# Editing a nanobody against a Bacillales helix-turn-helix protein

The target, a helix-turn-helix family protein from Bacillales, or possibly one domain of it: MSNKRENLIILRGEKSRREIAAILEITPQMLGAIERGSRTPSLNLAKKIADLYNKPIDDIFFNLKGNEMCLL

The starting nanobody, numbered sequentially along its chain: QVQLVESGGGLVQAGGSLRLSCTASGRSFSILSMAWFRQAPGKERDRVSAIRWSDGTTWYHDSVKGRFTISRDNAKNTVYLQMNSLKPEDTAVYYCAALIVNYGRGGSIQVYWGQGTQVTVSS

Folding the sequences together gives this model.
């Protein structure tokens, strides 16, 4: 089963990983790994991502299915 | 580490009720949210209900609204699912899940799963 965090990819939308990673002060590779589910973010990074997308942390990281109600 | 243990499943007639419980235990963690999922034979696992630990905000799948109630006991690290007016289509394995801050792993956030408990609703 895929650990891919599709909601993060959708929230980033048409913006590049480089652009978002720069705002978050991480590498594009780290952002990609988090989006693919191969890395687990720290609480601090998870909060930054949540704040960037203006969503509660659990709506982003506790999206336990590709459910459209967890997207804006 | 953190373990989630579910209980309360069983066999019940349509229209009946069951109450599921799930307790998180372990060291060096805090709970951000907990949820119930279910998986019927041949289907993917679906989210049934969720509760945010900090403020008790709840979410319900449309198919269970008005029939199921999620609640929590913060002191016991336990989430409950009261299932009323059960239907045969509610038959599934019900899984507890938790979004956890794991301090023993550098404060990373992770999702933990329970083993599942069978709920069977006969018509």
């Amino acid at each position: 089963m895929s650990n891919k965090r599709e909601n993060l990819i959708i929230l980033r939308g048409e913006k590049s990983r480089r652009e978002i990673a720069a705002i978050l002060e991480i590498t594009p590779q780290m952002l990609g790994a988090i989006e693919r589910g191969s890395r687990t973010p720290s609480l601090n990074l998870a909060k930054k991502i949540a704040d960037l997308y203006n969503k509660p942390i659990d709506d982003i990281f506790f999206n336990l299915k590709g459910n459209e109600m967890c997207l804006l | 580490q953190v373990q989630l243990v579910e209980s309360g499943g069983g066999l019940v007639q349509a229209g009946g009720s069951l109450r599921l419980s799930c307790t998180a235990s372990g060291r060096s963690f805090s709970i951000l949210s907990m949820a119930w999922f279910r998986q019927a034979p041949g289907k993917e696992r679906d989210r049934v209900s969720a509760i945010r630990w900090s403020d008790g905000t709840t979410w319900y799948h449309d198919s269970v609204k008005g029939r199921f109630t999620i609640s929590r006991d913060n002191a016991k690290n336990t989430v409950y699912l009261q299932m009323n007016s059960l239907k045969p289509e509610d038959t599934a394995v019900y899984y507890c899940a938790a979004l956890i801050v794991n301090y023993g792993r550098g404060g990373s956030i992770q999702v933990y799963w329970g083993q599942g408990t069978q709920v069977t609703v006969s018509s």

All structures and binding changes here are computed predictions, not experimental observations.

## CDR1, CDR2 and the hydrophobic side of CDR3

As for Leu32Asn + Arg52Phe, the binder ends up with far worse predicted binding than the starting design, the first baseline. Binder Leu32 only grazes target Leu43, but Arg52 forms a salt bridge with target Asp58. The candidate has no reliable bound pose, plausibly because phenylalanine cannot pair with that charge.

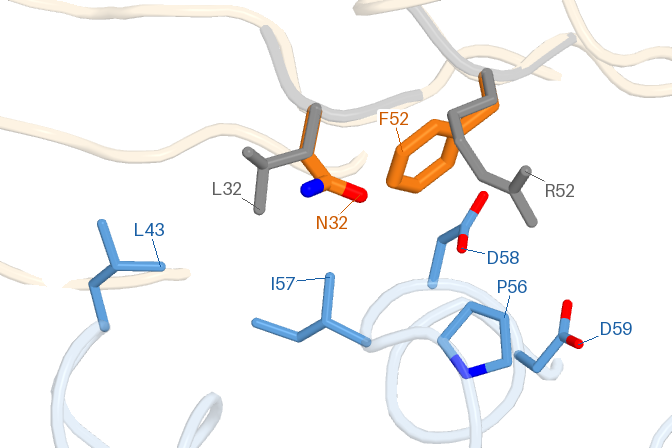
Leu32Asn + Arg52Phe overlaid on the baseline pose near target Leu43 and Asp58, with old side chains gray, new ones orange and target residues blue. Each close-up shows one of several predicted models, with close polar atoms joined by dashes; the description keeps to bonds found in a majority of the models.

In the model, Val101Tyr + Ile109Arg renders the binder less sticky toward the target. Binder Val101 rests against target Leu43, while Ile109 nestles among target Pro41, Leu43, Ala46 and Phe61. A charge probably suits that nonpolar patch poorly, though the candidate's placement is uncertain and the bulky tyrosine may contribute.

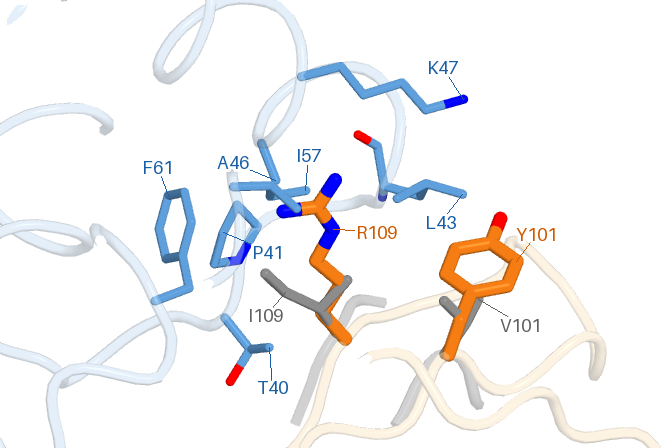
Val101Tyr + Ile109Arg overlaid on the baseline pose near target Pro41, Leu43, Ala46 and Phe61.

Consider Trp59Tyr + Leu99Ile. It is predicted to hurt binding badly. Binder Trp59 hardly reaches target Met69, whereas Leu99 lies against target Asp58, Phe61 and Phe62. Isoleucine branches closer to the backbone and may spoil that fit, but no dependable pose confirms this.

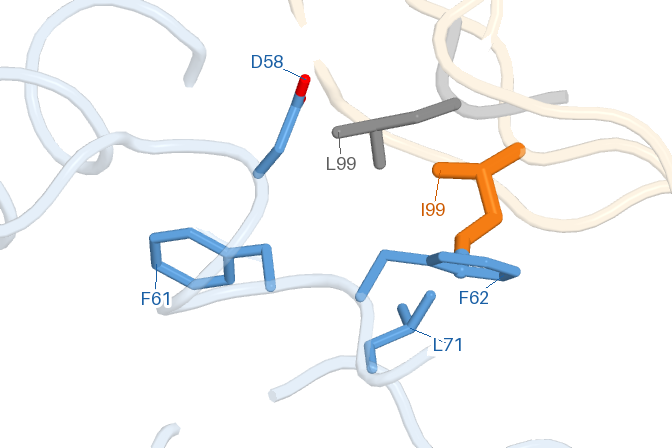
Leu99Ile beside target Asp58, Phe61 and Phe62.

Predicted affinity following Ser108Ala + Ile109Val turns out about unchanged, so the baseline stays. Binder Ala108 touches target Thr40 as serine does. Val109, one carbon shorter, gives up packing against target Pro41 and Phe61, but still meets Leu43 and Ala46 and keeps the backbone hydrogen bond to Pro41, which may be enough here.

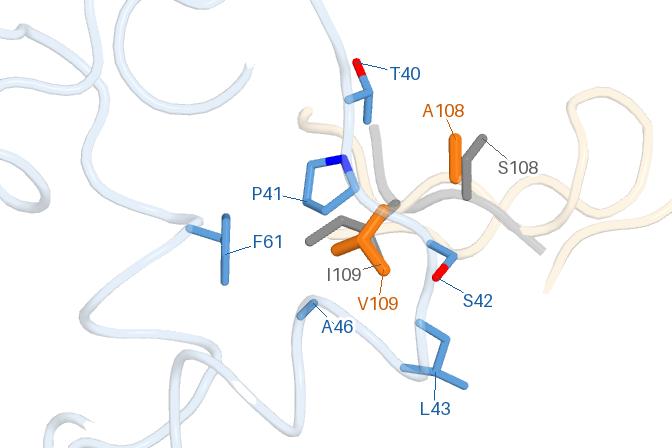
Ser108Ala + Ile109Val among target Thr40, Pro41, Leu43, Ala46 and Phe61.

Ser33Asp + Leu99Ser versus the baseline: weaker predicted binding. Binder Ser33 hydrogen-bonds to target Asp58 and touches Phe62. Aspartate would set like charges together, while serine at binder position 99 removes nonpolar bulk beside the target's phenylalanines. Either could explain why no clear pose emerges.

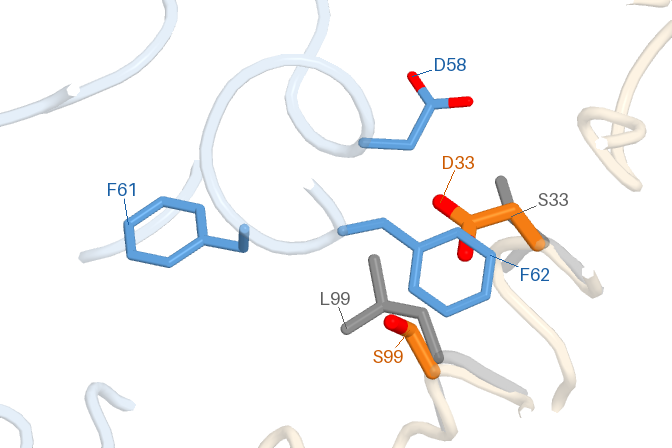
Ser33Asp + Leu99Ser overlaid on the baseline pose near target Asp58, Phe61 and Phe62.

As for Arg52Ile + Leu99His + Gly107Ile + Ile109Val, the binder is expected to bind far worse. The edits remove the charge facing target Asp58, make binder position 99 more polar, and enlarge binder Gly107, whose backbone hydrogen-bonds to target Leu43. The new contacts are uncertain, and the effects cannot be separated.

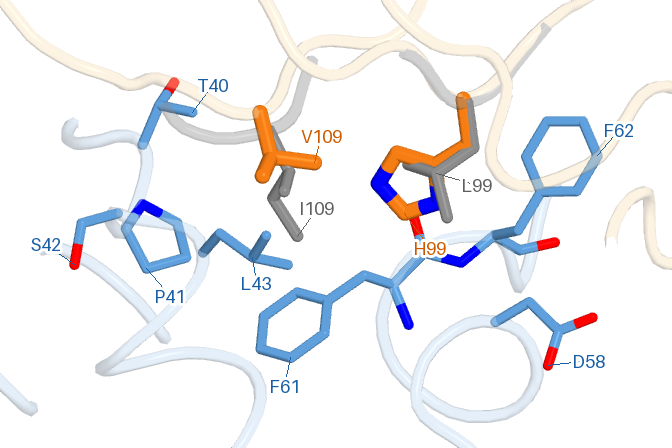
Leu99His + Ile109Val overlaid on the baseline pose near target Pro41, Leu43, Asp58 and Phe62.

In the prediction, Ser33Ala + Leu99Ser + Val101Pro + Ile109Ala leaves the binder much less sticky. Binder Ala33 lacks the hydroxyl that can bond to target Asp58, and the other edits shrink or constrain residues covering target Leu43, Phe61 and Phe62. Lost packing is a likely reason the candidate finds no convincing placement.

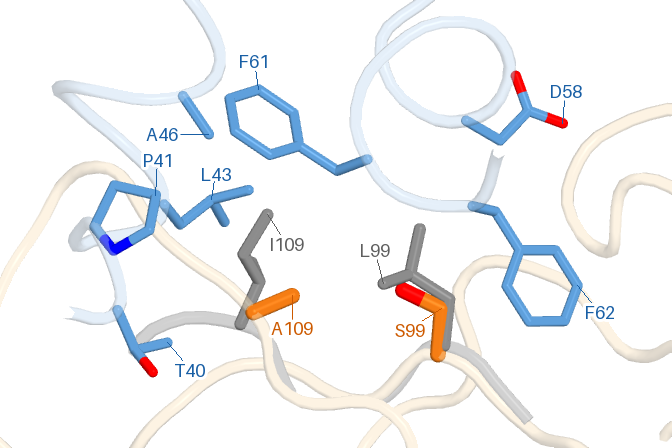
Leu99Ser + Ile109Ala overlaid on the baseline pose near target Leu43, Phe61 and Phe62.

## Around target Phe62 and Leu43

Take Arg52His + Ala97Ile. It sharply hurts modelled binding. Histidine is short and mostly neutral, a poor substitute in the salt bridge to target Asp58. Binder Ala97 sits against target Phe62, where isoleucine may crowd the ring. With the pose unresolved, both explanations are inferences.

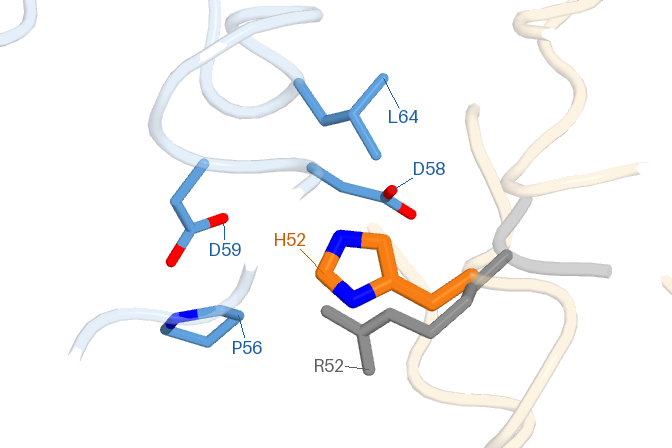
Arg52His near target Pro56, Asp58 and Asp59.

Computed affinity following Ala97Ser + Tyr103His turns out higher, and this candidate becomes the baseline. Binder Ser97 stays small and touches target Phe62 just as alanine does. Binder position 103 has no lasting target contact with either side chain. The contacts do not explain the gain, and neither edit can be credited alone.

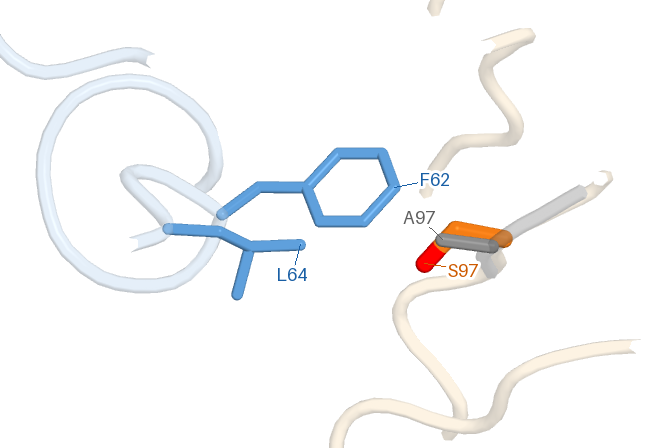
Ala97Ser beside target Phe62 and Leu64.

Leu32Gln + Ser33Phe + Val101Gln + Ile109Leu versus the new baseline: far weaker in the model. Two polar glutamines replace nonpolar binder residues near target Leu43, a large ring replaces the serine bonded to target Asp58, and leucine reshapes binder position 109. Any of these might disrupt the fit, and no trustworthy pose results.

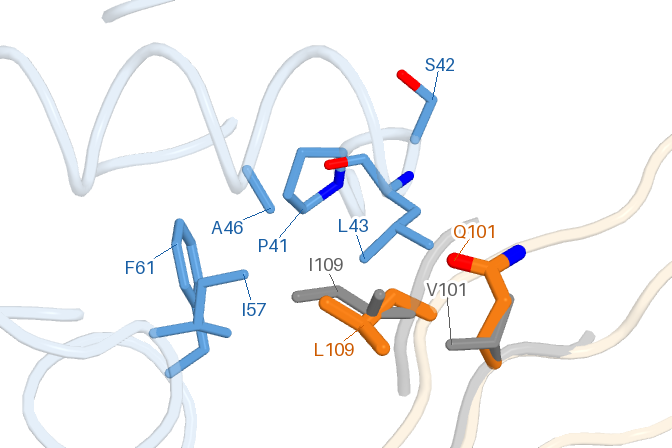
Val101Gln + Ile109Leu overlaid on the baseline pose near target Pro41, Leu43 and Phe61.

## The target's Thr40 loop and Asp58

As for Arg52Lys + Ile100Thr + Gly107Asn + Ser108Leu, the binder ends up with better predicted binding, and all four edits enter the baseline. Binder Leu108 lies against target Thr40 and Ser42, which serine only brushes in the preceding baseline. Asn107 preserves the backbone bond to target Leu43, and binder Ile109 gains a backbone hydrogen bond to target Thr40.

Meanwhile, binder Lys52 stays positive but loses the salt bridge to target Asp58, and binder Leu99 also stops packing there. Binder position 100 makes no steady contact before or after. A closer fit along the target loop may outweigh those losses.

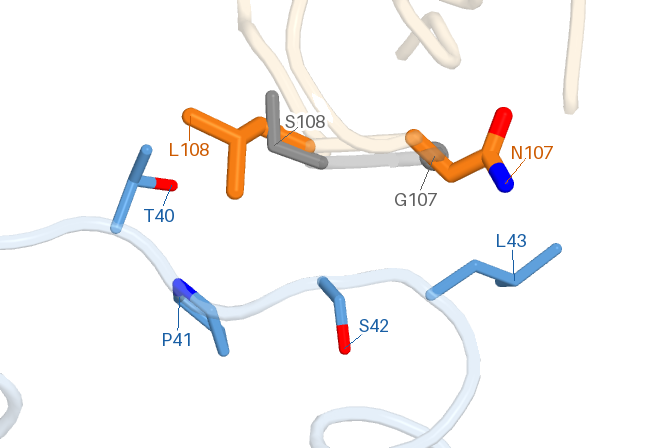
Gly107Asn + Ser108Leu along target Thr40, Pro41, Ser42 and Leu43.

In the model, Lys52Tyr + Ile109Val renders the binder far less sticky. Binder Tyr52 and Leu99 both gain packing against target Asp58, but the positive charge is gone. Val109 loses the bond to target Thr40 and its packing with Pro41 and Phe61. Since valine is tolerated in an earlier candidate, the lost charge is a reasonable suspect, though valine may cost more on this baseline.

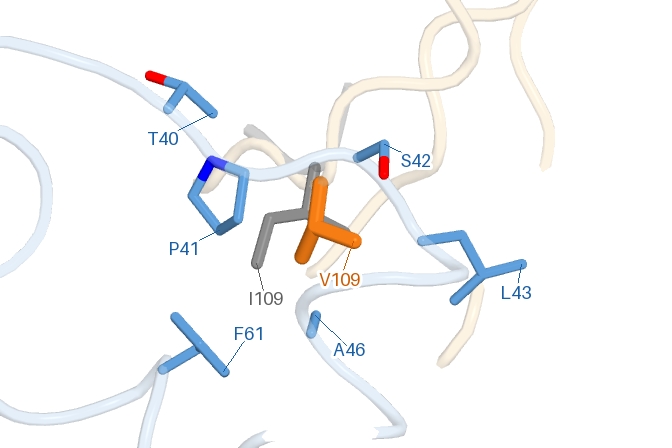
Ile109Val among target Thr40, Pro41, Leu43, Ala46 and Phe61.

Consider Trp59Asp + Ala98Ile + Asn107Ser + Ile109Leu. It is predicted to hurt binding severely. Binder Leu109 keeps the backbone bond to target Pro41, but loses the one to Thr40 and packs only against Phe61. Binder Phe37 also loses its contact with target Leu64. Contacts at the other edited positions are unchanged, which suggests, without isolating it, that leucine's shape fits poorly.

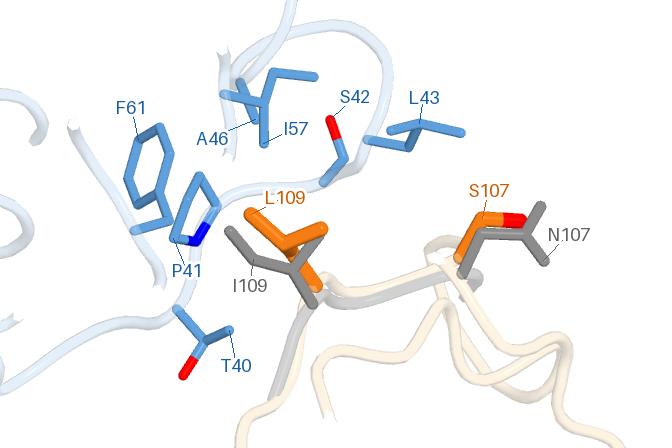
Asn107Ser + Ile109Leu near target Thr40, Pro41, Leu43 and Phe61.

## The interface rim and the aromatic patch

Predicted affinity following Ser54Asp + Gln110Glu turns out higher, and both edits join the baseline. Neither binder position holds a steady target contact just before or after the change. The added negative charge might act at longer range, but direct contacts offer no explanation.

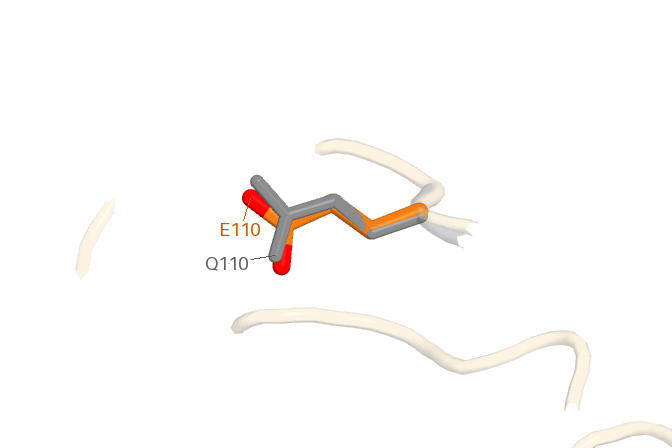
Gln110Glu, with no target residue close enough to be drawn.

Lys52Phe + Val111Ile versus this baseline: much weaker computed binding. Binder Phe52 presses against target Asp58, which lysine only skims, and Ile111 retains valine's contact with target Phe62. The pose shifts, and binder Arg47 gains a salt bridge to target Asp59. These new contacts apparently fail to offset the lost charge, the added bulk or the shift itself.

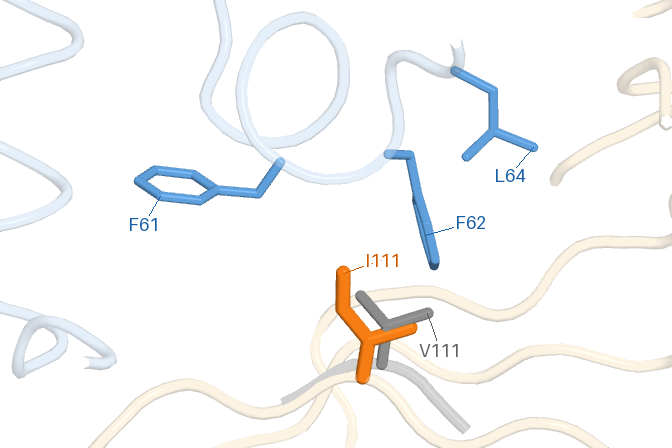
Val111Ile beside target Phe61, Phe62 and Leu64.

As for Met34Leu + Asn107Asp, the binder is predicted to bind about as well as before, and neither edit is kept. Binder position 34 only grazes target Phe62 either way. Binder Asp107 holds the same bond to target Leu43, probably because that bond uses backbone atoms alone.

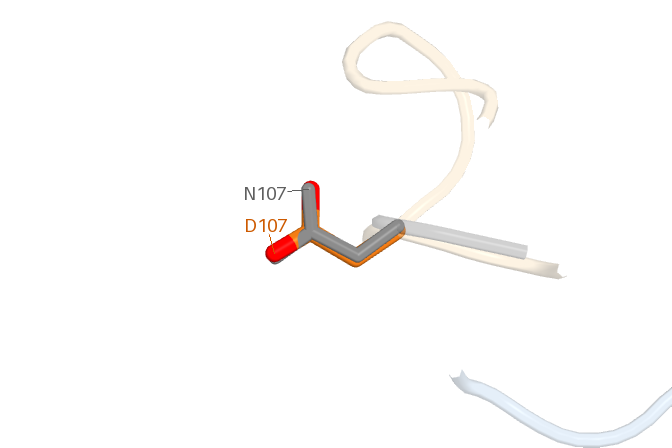
Asn107Asp, with no target residue close enough to be drawn.

In the prediction, Ala98Asn + Ile109Ala makes the binder far less sticky. Binder Ala98 scarcely meets target Phe62, whereas Ile109 packs against target Pro41, Leu43 and Phe61. Alanine probably leaves that patch underfilled, although the candidate cannot be placed reliably and asparagine could also disturb CDR3.

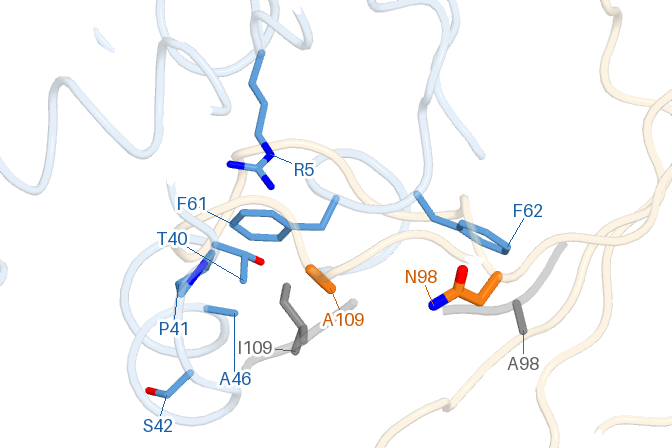
Ala98Asn + Ile109Ala overlaid on the baseline pose near target Thr40, Pro41, Phe61 and Phe62.

Take Ser33Asp + Val111Tyr. It greatly hurts predicted binding. Binder Ser33 and Val111 both touch target Phe62, and the serine bonds to target Asp58. No credible pose emerges, possibly because the aspartates repel each other or tyrosine crowds the target's ring.

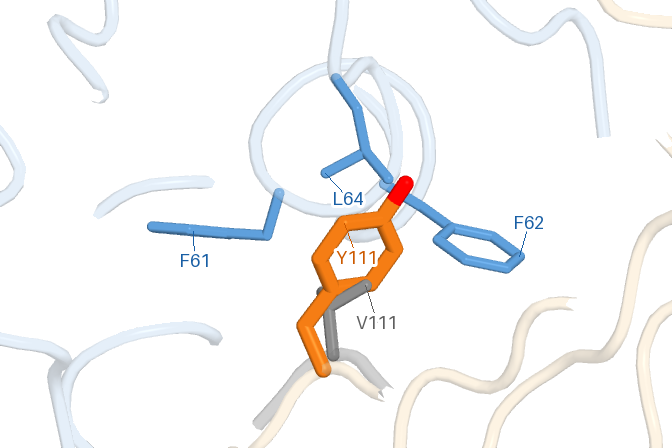
Val111Tyr overlaid on the baseline pose near target Phe61, Phe62 and Leu64.

## The whole interface

The best design carries Arg52Lys + Ser54Asp + Ala97Ser + Ile100Thr + Tyr103His + Gly107Asn + Ser108Leu + Gln110Glu. It is predicted to bind far better than the start, with moderate confidence in the modelled interface.

Its sequence: QVQLVESGGGLVQAGGSLRLSCTASGRSFSILSMAWFRQAPGKERDRVSAIKWDDGTTWYHDSVKGRFTISRDNAKNTVYLQMNSLKPEDTAVYYCSALTVNHGRGNLIEVYWGQGTQVTVSS

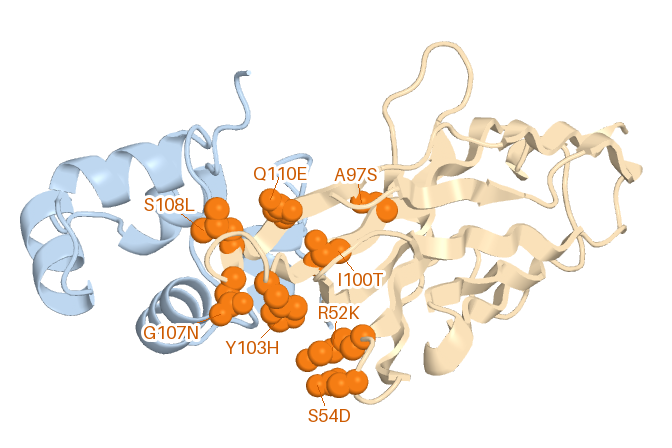
The final complex, with the target pale blue, the binder pale orange and side chains that differ from the start as orange spheres.

The predictions favor a binder that surrounds target Phe62 with small residues (Ser33, Ala35 and Ser97) and medium nonpolar ones (Leu99 and Val111). Binder Leu32 and Val101 cover target Leu43. From the binder's framework, Trp113 meets target Leu64 and Asp46 forms a salt bridge with target Lys65.

Along target Thr40 to Leu43, they favor backbone hydrogen bonds from binder positions 107 and 109. Position 107 accepts glycine, asparagine or aspartate, leucine adds packing at 108, and isoleucine fits most fully at 109. Near target Asp58, they favor a hydroxyl at binder position 33 and a positive residue at 52, even without a salt bridge.

The changes to avoid appear to be uncharged residues at binder position 52, acid or bulk at 33, larger side chains at 97 or 111, replacement of Leu99, and arginine, alanine or leucine at 109. Every candidate combines edits, so each of these preferences remains an inference.